# Minibinder mutants against an FCD domain-containing protein

The target was an FCD domain-containing protein from Streptomycetaceae.

Target sequence: MRATLESAAAKLAAERRTEKDLKQLDALLLRREEAWESGEAESFVTADATFHLAVVGASHNEVMTAMYADLGELLRDALRADVGAELTPGAHMDHTRLVDAIRTGDTEAAAREAASYPFQCRPGRPGIGIG

Starting binder sequence: SILADLFLLFQIFVKIIQSLIFGKEEKKLILDYYDENGTEKEVEVDPSDTEEIKEVVDKYIKDMKLSKKISDKFLSWADLFVKYYQ

Co-folded model of the target and the binder:
């Protein structure tokens, strides 16, 4: 079994999240959907990265938060070099179950949902109409 | 390969933190890395021993021949870890 980048963060988030964290996660899910509907790949990648950083932030672990922030900057720098990145239906996996697990404090469900999200890029088949 | 190095180093600290928070029955953690020749190596570490964590970080940097940019990030994570969990 591979440890996922987010399983540990999701478990901690389910234990430590505040109501402010939950409001932020809900807003970022909405922004992630809006970015998907815009059809702009960079907008979606940014919105997706911001959402996952907020999940890590809900863990309230300063080490993990600092590491995720550094990783996110390096990932964005690498993605800027890839001008032709395409969105596929796999990129638009629903993250609602992860947020629900965090909201209810279900650490095992949060870890399971975080581990179950394979990132898949498939040419030519967006899951939602892209503008 | 910068992204691959970063993901591996990130996973190392994730494993250490998981061991401290959730793995109360095990005292030693086995960590894997690759030297410059691609040879897989293992190291044992007590995740509660901050001096061992720093030694493992230095060993990864030396054996994997990480760039200065990546090494500086890895060292900054190690320093933060020591401050937070000491």
């Amino acid at each position: 079994m591979r440890a996922t980048l987010e399983s540990a963060a999701a478990k901690l988030a389910a234990e430590r999240r505040t109501e402010k964290d939950l409001k932020q996660l809900d807003a970022l899910l909405l922004r992630r959907e809006e970015a998907w509907e815009s059809g702009e790949a960079e907008s979606f990648v940014t919105a997706d990265a911001t959402f996952h950083l907020a999940v890590v932030g809900a863990s309230h672990n300063e080490v993990m938060t600092a590491m995720y922030a550094d990783l996110g900057e390096l990932l964005r720098d690498a993605l800027r070099a890839d001008v032709g990145a395409e969105l596929t239906p796999g990129a638009h996996m629903d993250h609602t179950r992860l947020v629900d697990a965090i909201r209810t404090g279900d650490t095992e469900a949060a870890a399971r949902e975080a581990a179950s999200y394979p990132f898949q890029c498939r040419p030519g088949r967006p899951g939602i109409g892209i503008g | 390969s910068i992204l691959a190095d970063l993901f591996l180093l990130f996973q190392i600290f994730v494993k250490i933190i998981q061991s401290l928070i959730f793995g109360k029955e095990e005292k030693k953690l086995i960590l894997d890395y690759y030297d410059e020749n691609g040879t897989e190596k293992e190291v044992e570490v007590d995740p509660s021993d901050t001096e061992e964590i720093k030694e493992v970080v230095d060993k990864y940097i030396k054996d994997m021949k990480l760039s200065k940019k990546i090494s500086d990030k890895f060292l900054s994570w190690a320093d933060l870890f020591v401050k937070y969990y000491q």

All structures and shifts in binding described here were computed predictions, and none was measured.

## 1. Gln11→Glu, Lys69→Arg, Leu75→Lys and Tyr84→Lys

Made together in the binder, Gln11→Glu, Lys69→Arg, Leu75→Lys and Tyr84→Lys improved predicted affinity for the target. On binder helix 3, Tyr84 had rested against target Asn61, Glu62 and Val63. Lys84 stayed against Asn61 and Glu62, and its positive charge added a salt bridge to the latter.

Binder Glu11 only grazed target Met1, Arg69 lost the contact Lys69 had made with target Leu74, and binder position 75 had no steady partner before or after. The salt bridge was a plausible contributor, but no change was tested alone. This mutant became the incumbent, the design on which further changes were made.

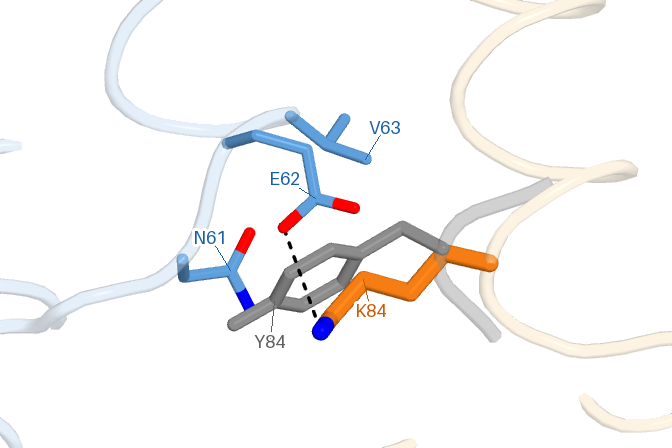
Tyr84→Lys beside target Asn61, Glu62 and Val63, with the old binder laid onto the new pose, the old side chain gray, the new one orange and target residues blue. These views use one predicted model apiece and draw its polar contacts as dashes; some don't hold up in repeat predictions, and the text doesn't count them.

## 2. Ile17→Ser

With Ile17→Ser in place, the binder was predicted to bind worse than the incumbent. Ile17, on helix 1, had packed against target Val63 and Met64, whereas the serine mutant could not be placed reliably on the target. A small polar side chain probably left this hydrophobic patch poorly covered. Ile17 was kept.

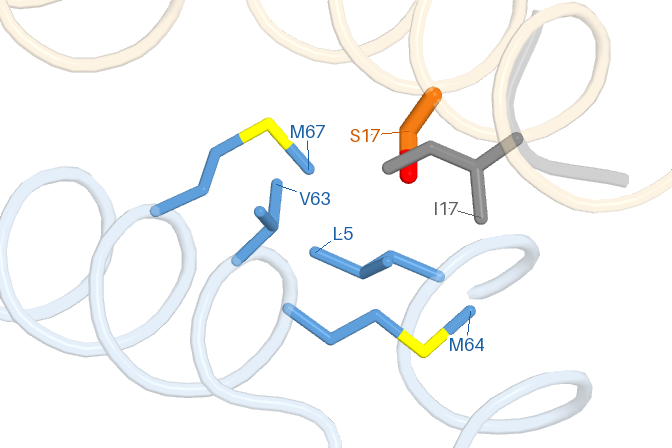
Ile17→Ser with target Leu5, Val63, Met64 and Met67.

## 3. Val14→Leu

In the Val14→Leu mutant, the binder's modelled hold on the target was about the same. Val14, on helix 1, had touched target Leu5, and the longer leucine also reached Thr4. Elsewhere, binder Ile17 gained contact with target Met67, while binder Phe7 came away from target Leu71. The gains and the loss may have cancelled, and the incumbent stayed.

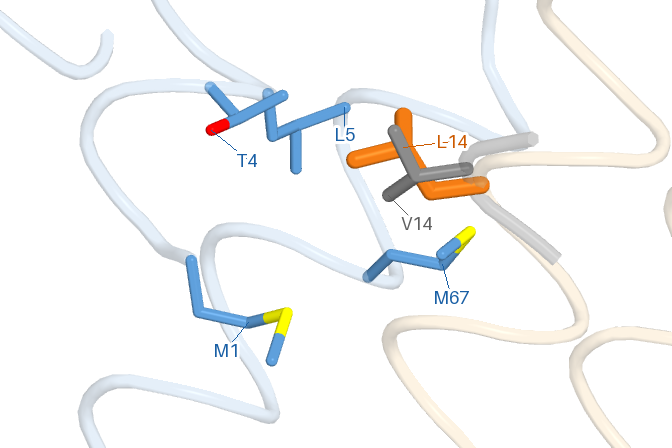
Val14→Leu with target Met1, Thr4, Leu5 and Met67.

## 4. Leu3→Glu

The binder change Leu3→Glu left predicted affinity essentially as it was. In the incumbent, Leu3 lay near the start of helix 1 without a steady target partner, and the glutamate only brushed target Leu74 and Pro123. Binder Phe10 picked up target Tyr68, to no evident benefit. The position seemed peripheral enough to tolerate a charge, but the change was not retained.

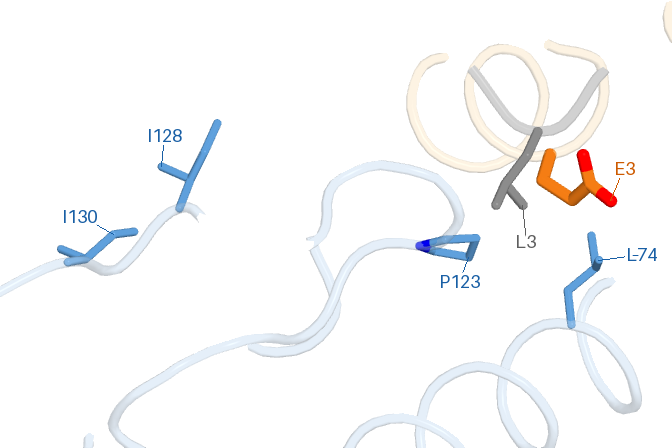
Leu3→Glu with target Leu74, Pro123, Ile128 and Ile130.

## 5. Ile17→Arg

With Ile17→Arg in place, the binder was expected to bind far worse. The isoleucine's packing against target Val63 and Met64 gave way to a complex with no dependable arrangement. Arginine is long and charged, and burying it against nonpolar side chains would likely be costly. Together with the serine mutant, this suggested that position 17 needed a hydrophobic residue. The incumbent stood.

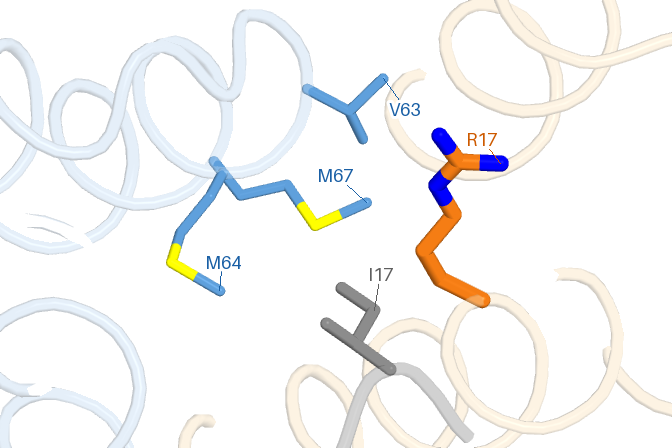
Ile17→Arg with target Val63, Met64 and Met67.

## 6. Gln18→Leu

In the Gln18→Leu mutant, the binder's computed hold on the target was stronger. Gln18, on helix 1, had made glancing contact with target Thr4 and Ala8. Leucine merely skimmed Ala8, and binder Phe7 lost its packing against target Leu71. A nonpolar side chain may have suited the alanine's surroundings better than an amide, but the contacts did not explain the gain. Leu18 was carried forward.

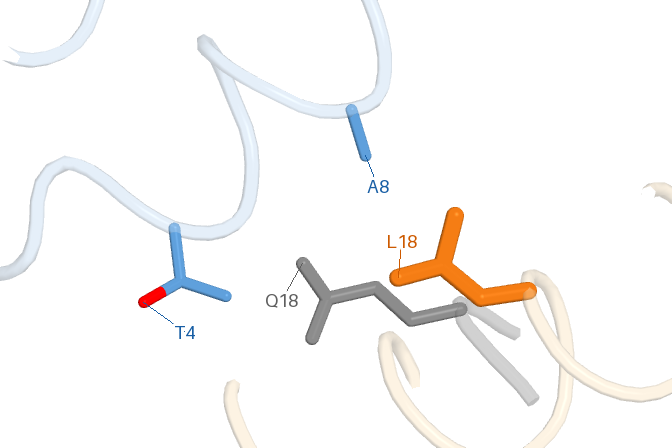
Gln18→Leu with target Thr4 and Ala8.

## 7. Lys84→Glu

The binder change Lys84→Glu weakened predicted affinity for the target. Lys84 had lain against target Glu62 and Val63, forming a salt bridge with Glu62. The glutamate made only faint contact with target Arg16, His60, Asn61 and Glu62, and the bridge from binder Lys73 to target Glu73 also disappeared. Reversing the charge probably turned attraction to Glu62 into repulsion. The incumbent kept its lysine.

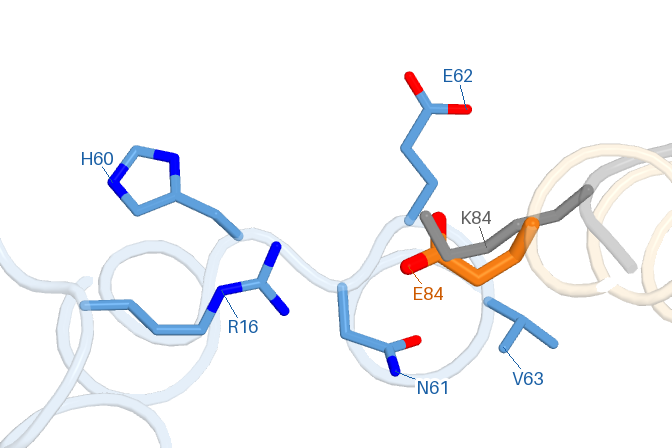
Lys84→Glu with target Arg16, His60, Asn61, Glu62 and Val63.

## 8. Leu80→Met

With Leu80→Met in place, the binder was modelled as binding worse. Leu80, on helix 3, had lightly touched target Glu62, Val63 and Ala66. Methionine settled against Ala66 alone, and binder Lys73 lost its salt bridge to target Glu73. The branched leucine may have seated the helix better than the more flexible methionine, despite its light contacts. The change was dropped.

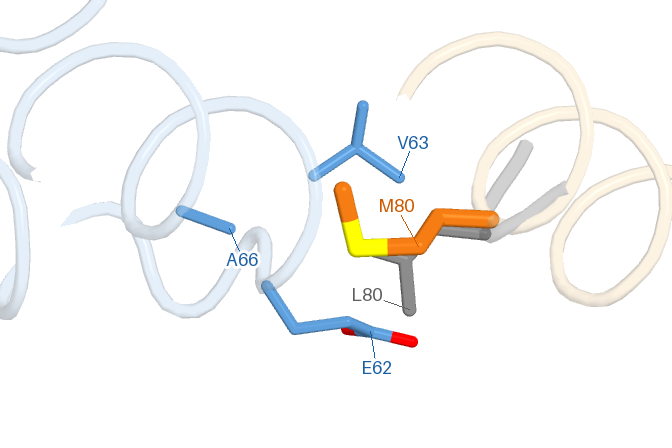
Leu80→Met with target Glu62, Val63 and Ala66.

## 9. Val14→Glu

In the Val14→Glu mutant, the binder's predicted hold on the target was stronger. Glutamate preserved the valine's contact with target Leu5, extended it to Thr4, and formed both a hydrogen bond to the Leu5 backbone and a salt bridge with target Arg2. Binder Phe10 also gained contact with target Tyr68.

Leucine at this position had reached Thr4 without benefit, so the carboxylate's polar interactions were the likelier source of the gain. This mutant became the incumbent.

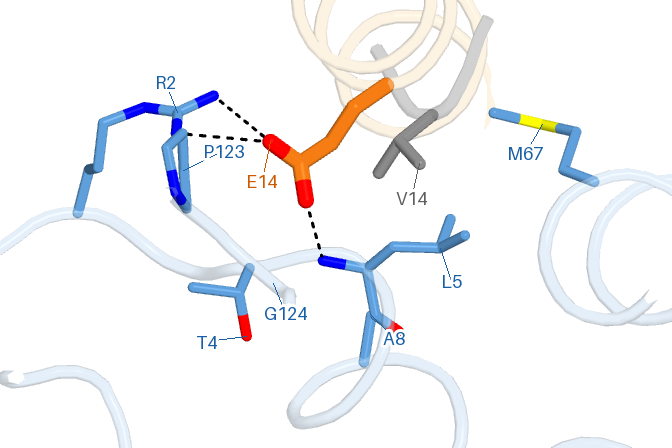
Val14→Glu with target residues including Arg2, Thr4, Leu5 and Ala8.

## 10. Ile17→Leu

The binder change Ile17→Leu improved computed affinity for the target. In the incumbent, Ile17 had packed only against target Val63, while leucine covered both Val63 and Met64. Binder Leu18 also settled onto target Ala8, although binder Phe10 lost target Tyr68.

Unlike serine and arginine, leucine preserved the size and hydrophobicity of the side chain, and moving the branch point may have improved the fit. Isoleucine had reached Met64 in an earlier incumbent, so that contact was not unique to leucine. Leu17 was adopted.

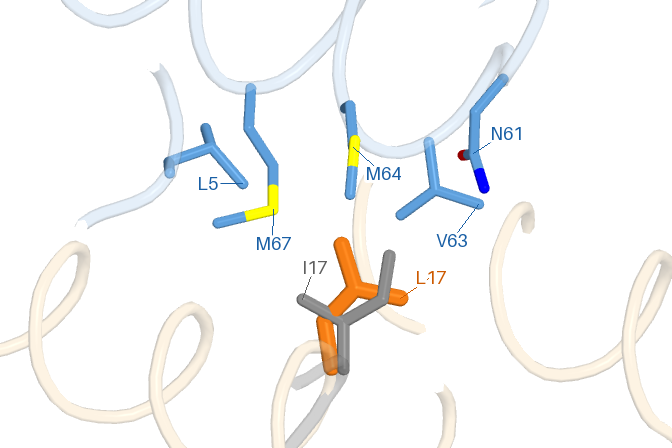
Ile17→Leu with target Leu5, Asn61, Val63, Met64 and Met67.

## 11. Phe7→Leu

With Phe7→Leu in place, the binder was expected to bind about as well as before. The ring of Phe7, on helix 1, had lain against target Leu71, Leu75 and Pro123. Leucine met target Ile128 instead, while binder Leu3 took up contact with target Leu75. One set of hydrophobic contacts apparently substituted for another. The incumbent retained Phe7.

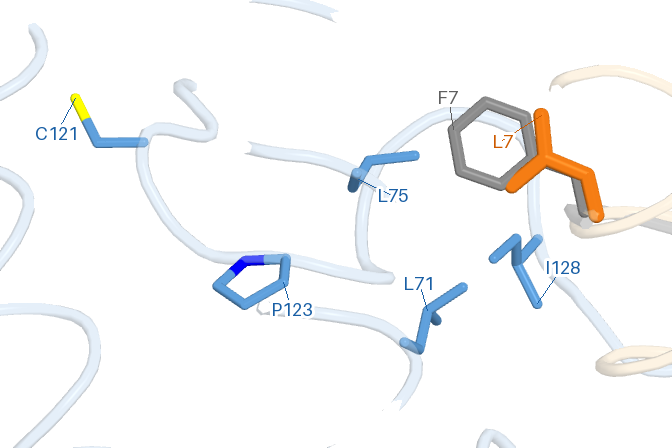
Phe7→Leu with target Leu71, Leu75, Cys121, Pro123 and Ile128.

## 12. Glu11→Gln, Ile21→Val, Phe22→Gln and Ile70→Val

In the mutant combining Glu11→Gln, Ile21→Val, Phe22→Gln and Ile70→Val, the binder's modelled hold was roughly unchanged. Val21 packed against target Met64, where Ile21 had only grazed Asn61 and Met64. Gln22 exchanged the phenylalanine's packing against target Ala8 and Leu12 for light contact with Ala3 and Ala8. Binder position 11 had no steady partner either way, and Val70 lost a faint contact with target Leu74.

Binder Phe7 and Arg69 also parted from target Pro123 and Leu74, respectively, and binder Lys73 lost its bridge to target Glu73. The contacts did not clearly explain why these losses cost so little, and opposing effects could not be separated. None of the changes was kept.

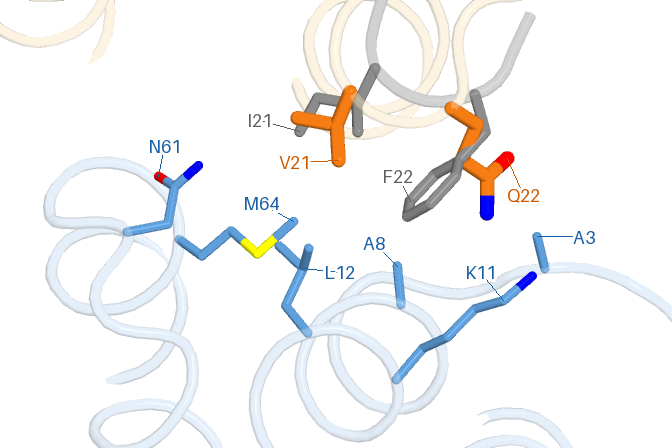
Ile21→Val and Phe22→Gln with target Ala3, Ala8, Lys11, Leu12, Asn61 and Met64.

## 13. Phe13→Met

The binder change Phe13→Met weakened predicted affinity for the target. Both side chains packed from helix 1 against target Met67. Elsewhere, binder Glu11 gained a salt bridge with target Arg122, while binder Lys73 lost its bridge to target Glu73. Aromatic rings often pair well with methionine, so the flat, rigid phenylalanine may have been the better partner, though the contacts alone did not settle this. Phe13 stayed.

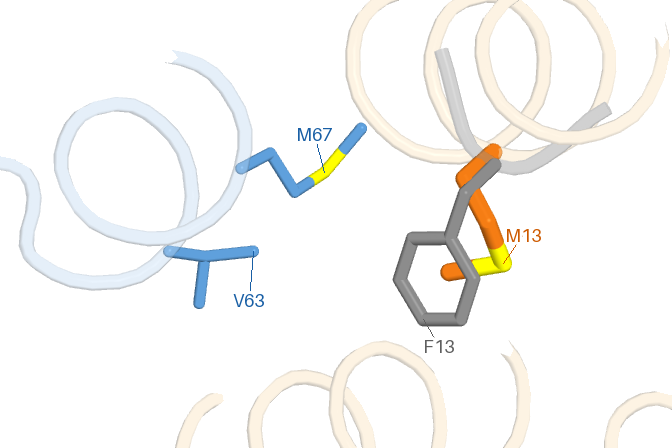
Phe13→Met with target Val63 and Met67.

## 14. Leu6→Ala

With Leu6→Ala in place, the binder was predicted to bind much the same. Leu6, on helix 1, had rested against target Leu71 and Leu74, which the short alanine could scarcely reach. That packing apparently contributed little, in keeping with the tolerance seen at nearby binder positions 3 and 7. The incumbent was retained.

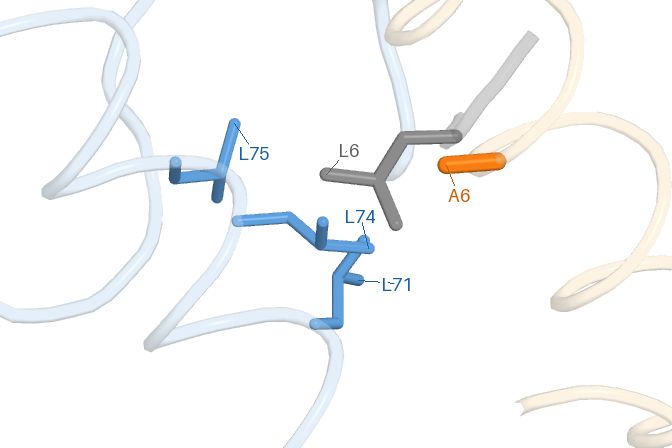
Leu6→Ala with target Leu71, Leu74 and Leu75.

## 15. Glu11→Ser

In the Glu11→Ser mutant, the binder's computed hold on the target was effectively unchanged. Glu11, on helix 1, had lacked a steady partner, and serine just brushed target Arg2. Binder Phe7 lost contact with target Pro123 at no apparent cost. Position 11 probably lay too far toward the rim of the interface for its charge to matter much. The change was not carried forward.

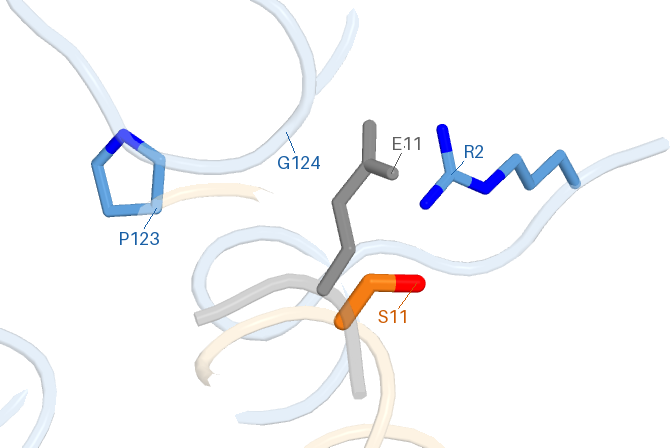
Glu11→Ser with target Arg2, Pro123 and Gly124.

## 16. Glu14→Tyr

The binder change Glu14→Tyr greatly weakened predicted affinity for the target. Glu14 had fitted against target Thr4 and Leu5 and hydrogen-bonded to the Leu5 backbone, but with tyrosine no trustworthy binding geometry emerged. Valine and leucine had both been accommodated without a carboxylate, so the bulky, rigid ring probably did harm beyond removing the hydrogen bond. The incumbent kept Glu14.

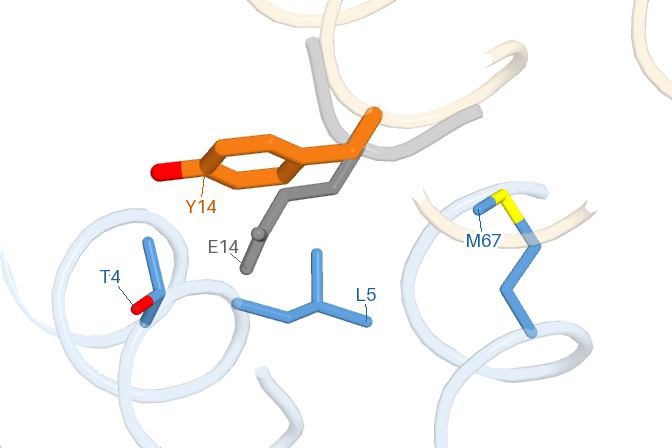
Glu14→Tyr with target Thr4, Leu5 and Met67.

## The resulting design

The best design overall was mutant 10, which was predicted to bind far better than the starting binder and had a confidently modelled interface. It carried Gln11→Glu, Val14→Glu, Ile17→Leu, Gln18→Leu, Lys69→Arg, Leu75→Lys and Tyr84→Lys.

Final binder sequence: SILADLFLLFEIFEKILLSLIFGKEEKKLILDYYDENGTEKEVEVDPSDTEEIKEVVDKYIKDMKLSKRISDKFKSWADLFVKKYQ

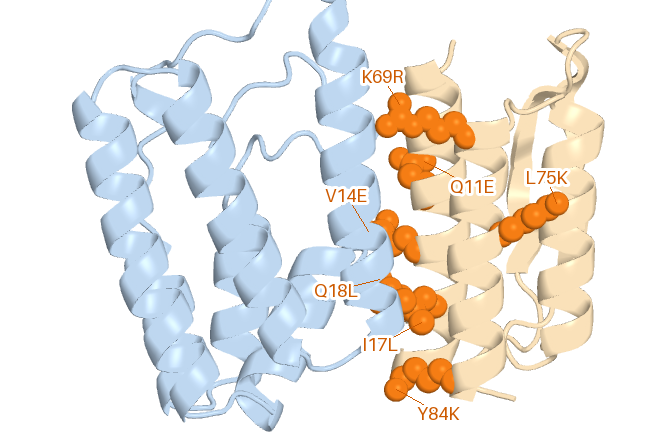
The whole final complex, with the target pale blue, the binder pale orange and side chains that differ from the start as orange spheres.

## What this target wants from a binder

The predictions favored a hydrophobic face on binder helix 1, with an aromatic ring at position 13 against target Met67, leucine at 17 against target Val63 and Met64, and leucine at 18 beside target Ala3 and Ala8. Binder Phe10 lay against target Leu5, Met67 and Leu71, but was never varied. Within this face, position 14 did best as glutamate, whose hydrogen bond to the target Leu5 backbone persisted in the final design even though its bridge to Arg2 did not.

On helix 3, the predictions favored positive charge opposite the target's acidic residues. Binder Lys84 paired with target Glu62, binder Lys73 with target Asp70 and Glu73, and binder Arg69 with target Asp77, though only position 84 was tested alone. Binder Trp77 and Tyr85, also never varied, hydrogen-bonded to target Asp70 and Asn61, respectively.

Binder positions 3, 6, 7 and 11 tolerated the changes tried. The predictions argued against a small polar or charged residue at 17, a bulky aromatic at 14, a negative charge at 84, and methionine in place of Phe13 or Leu80.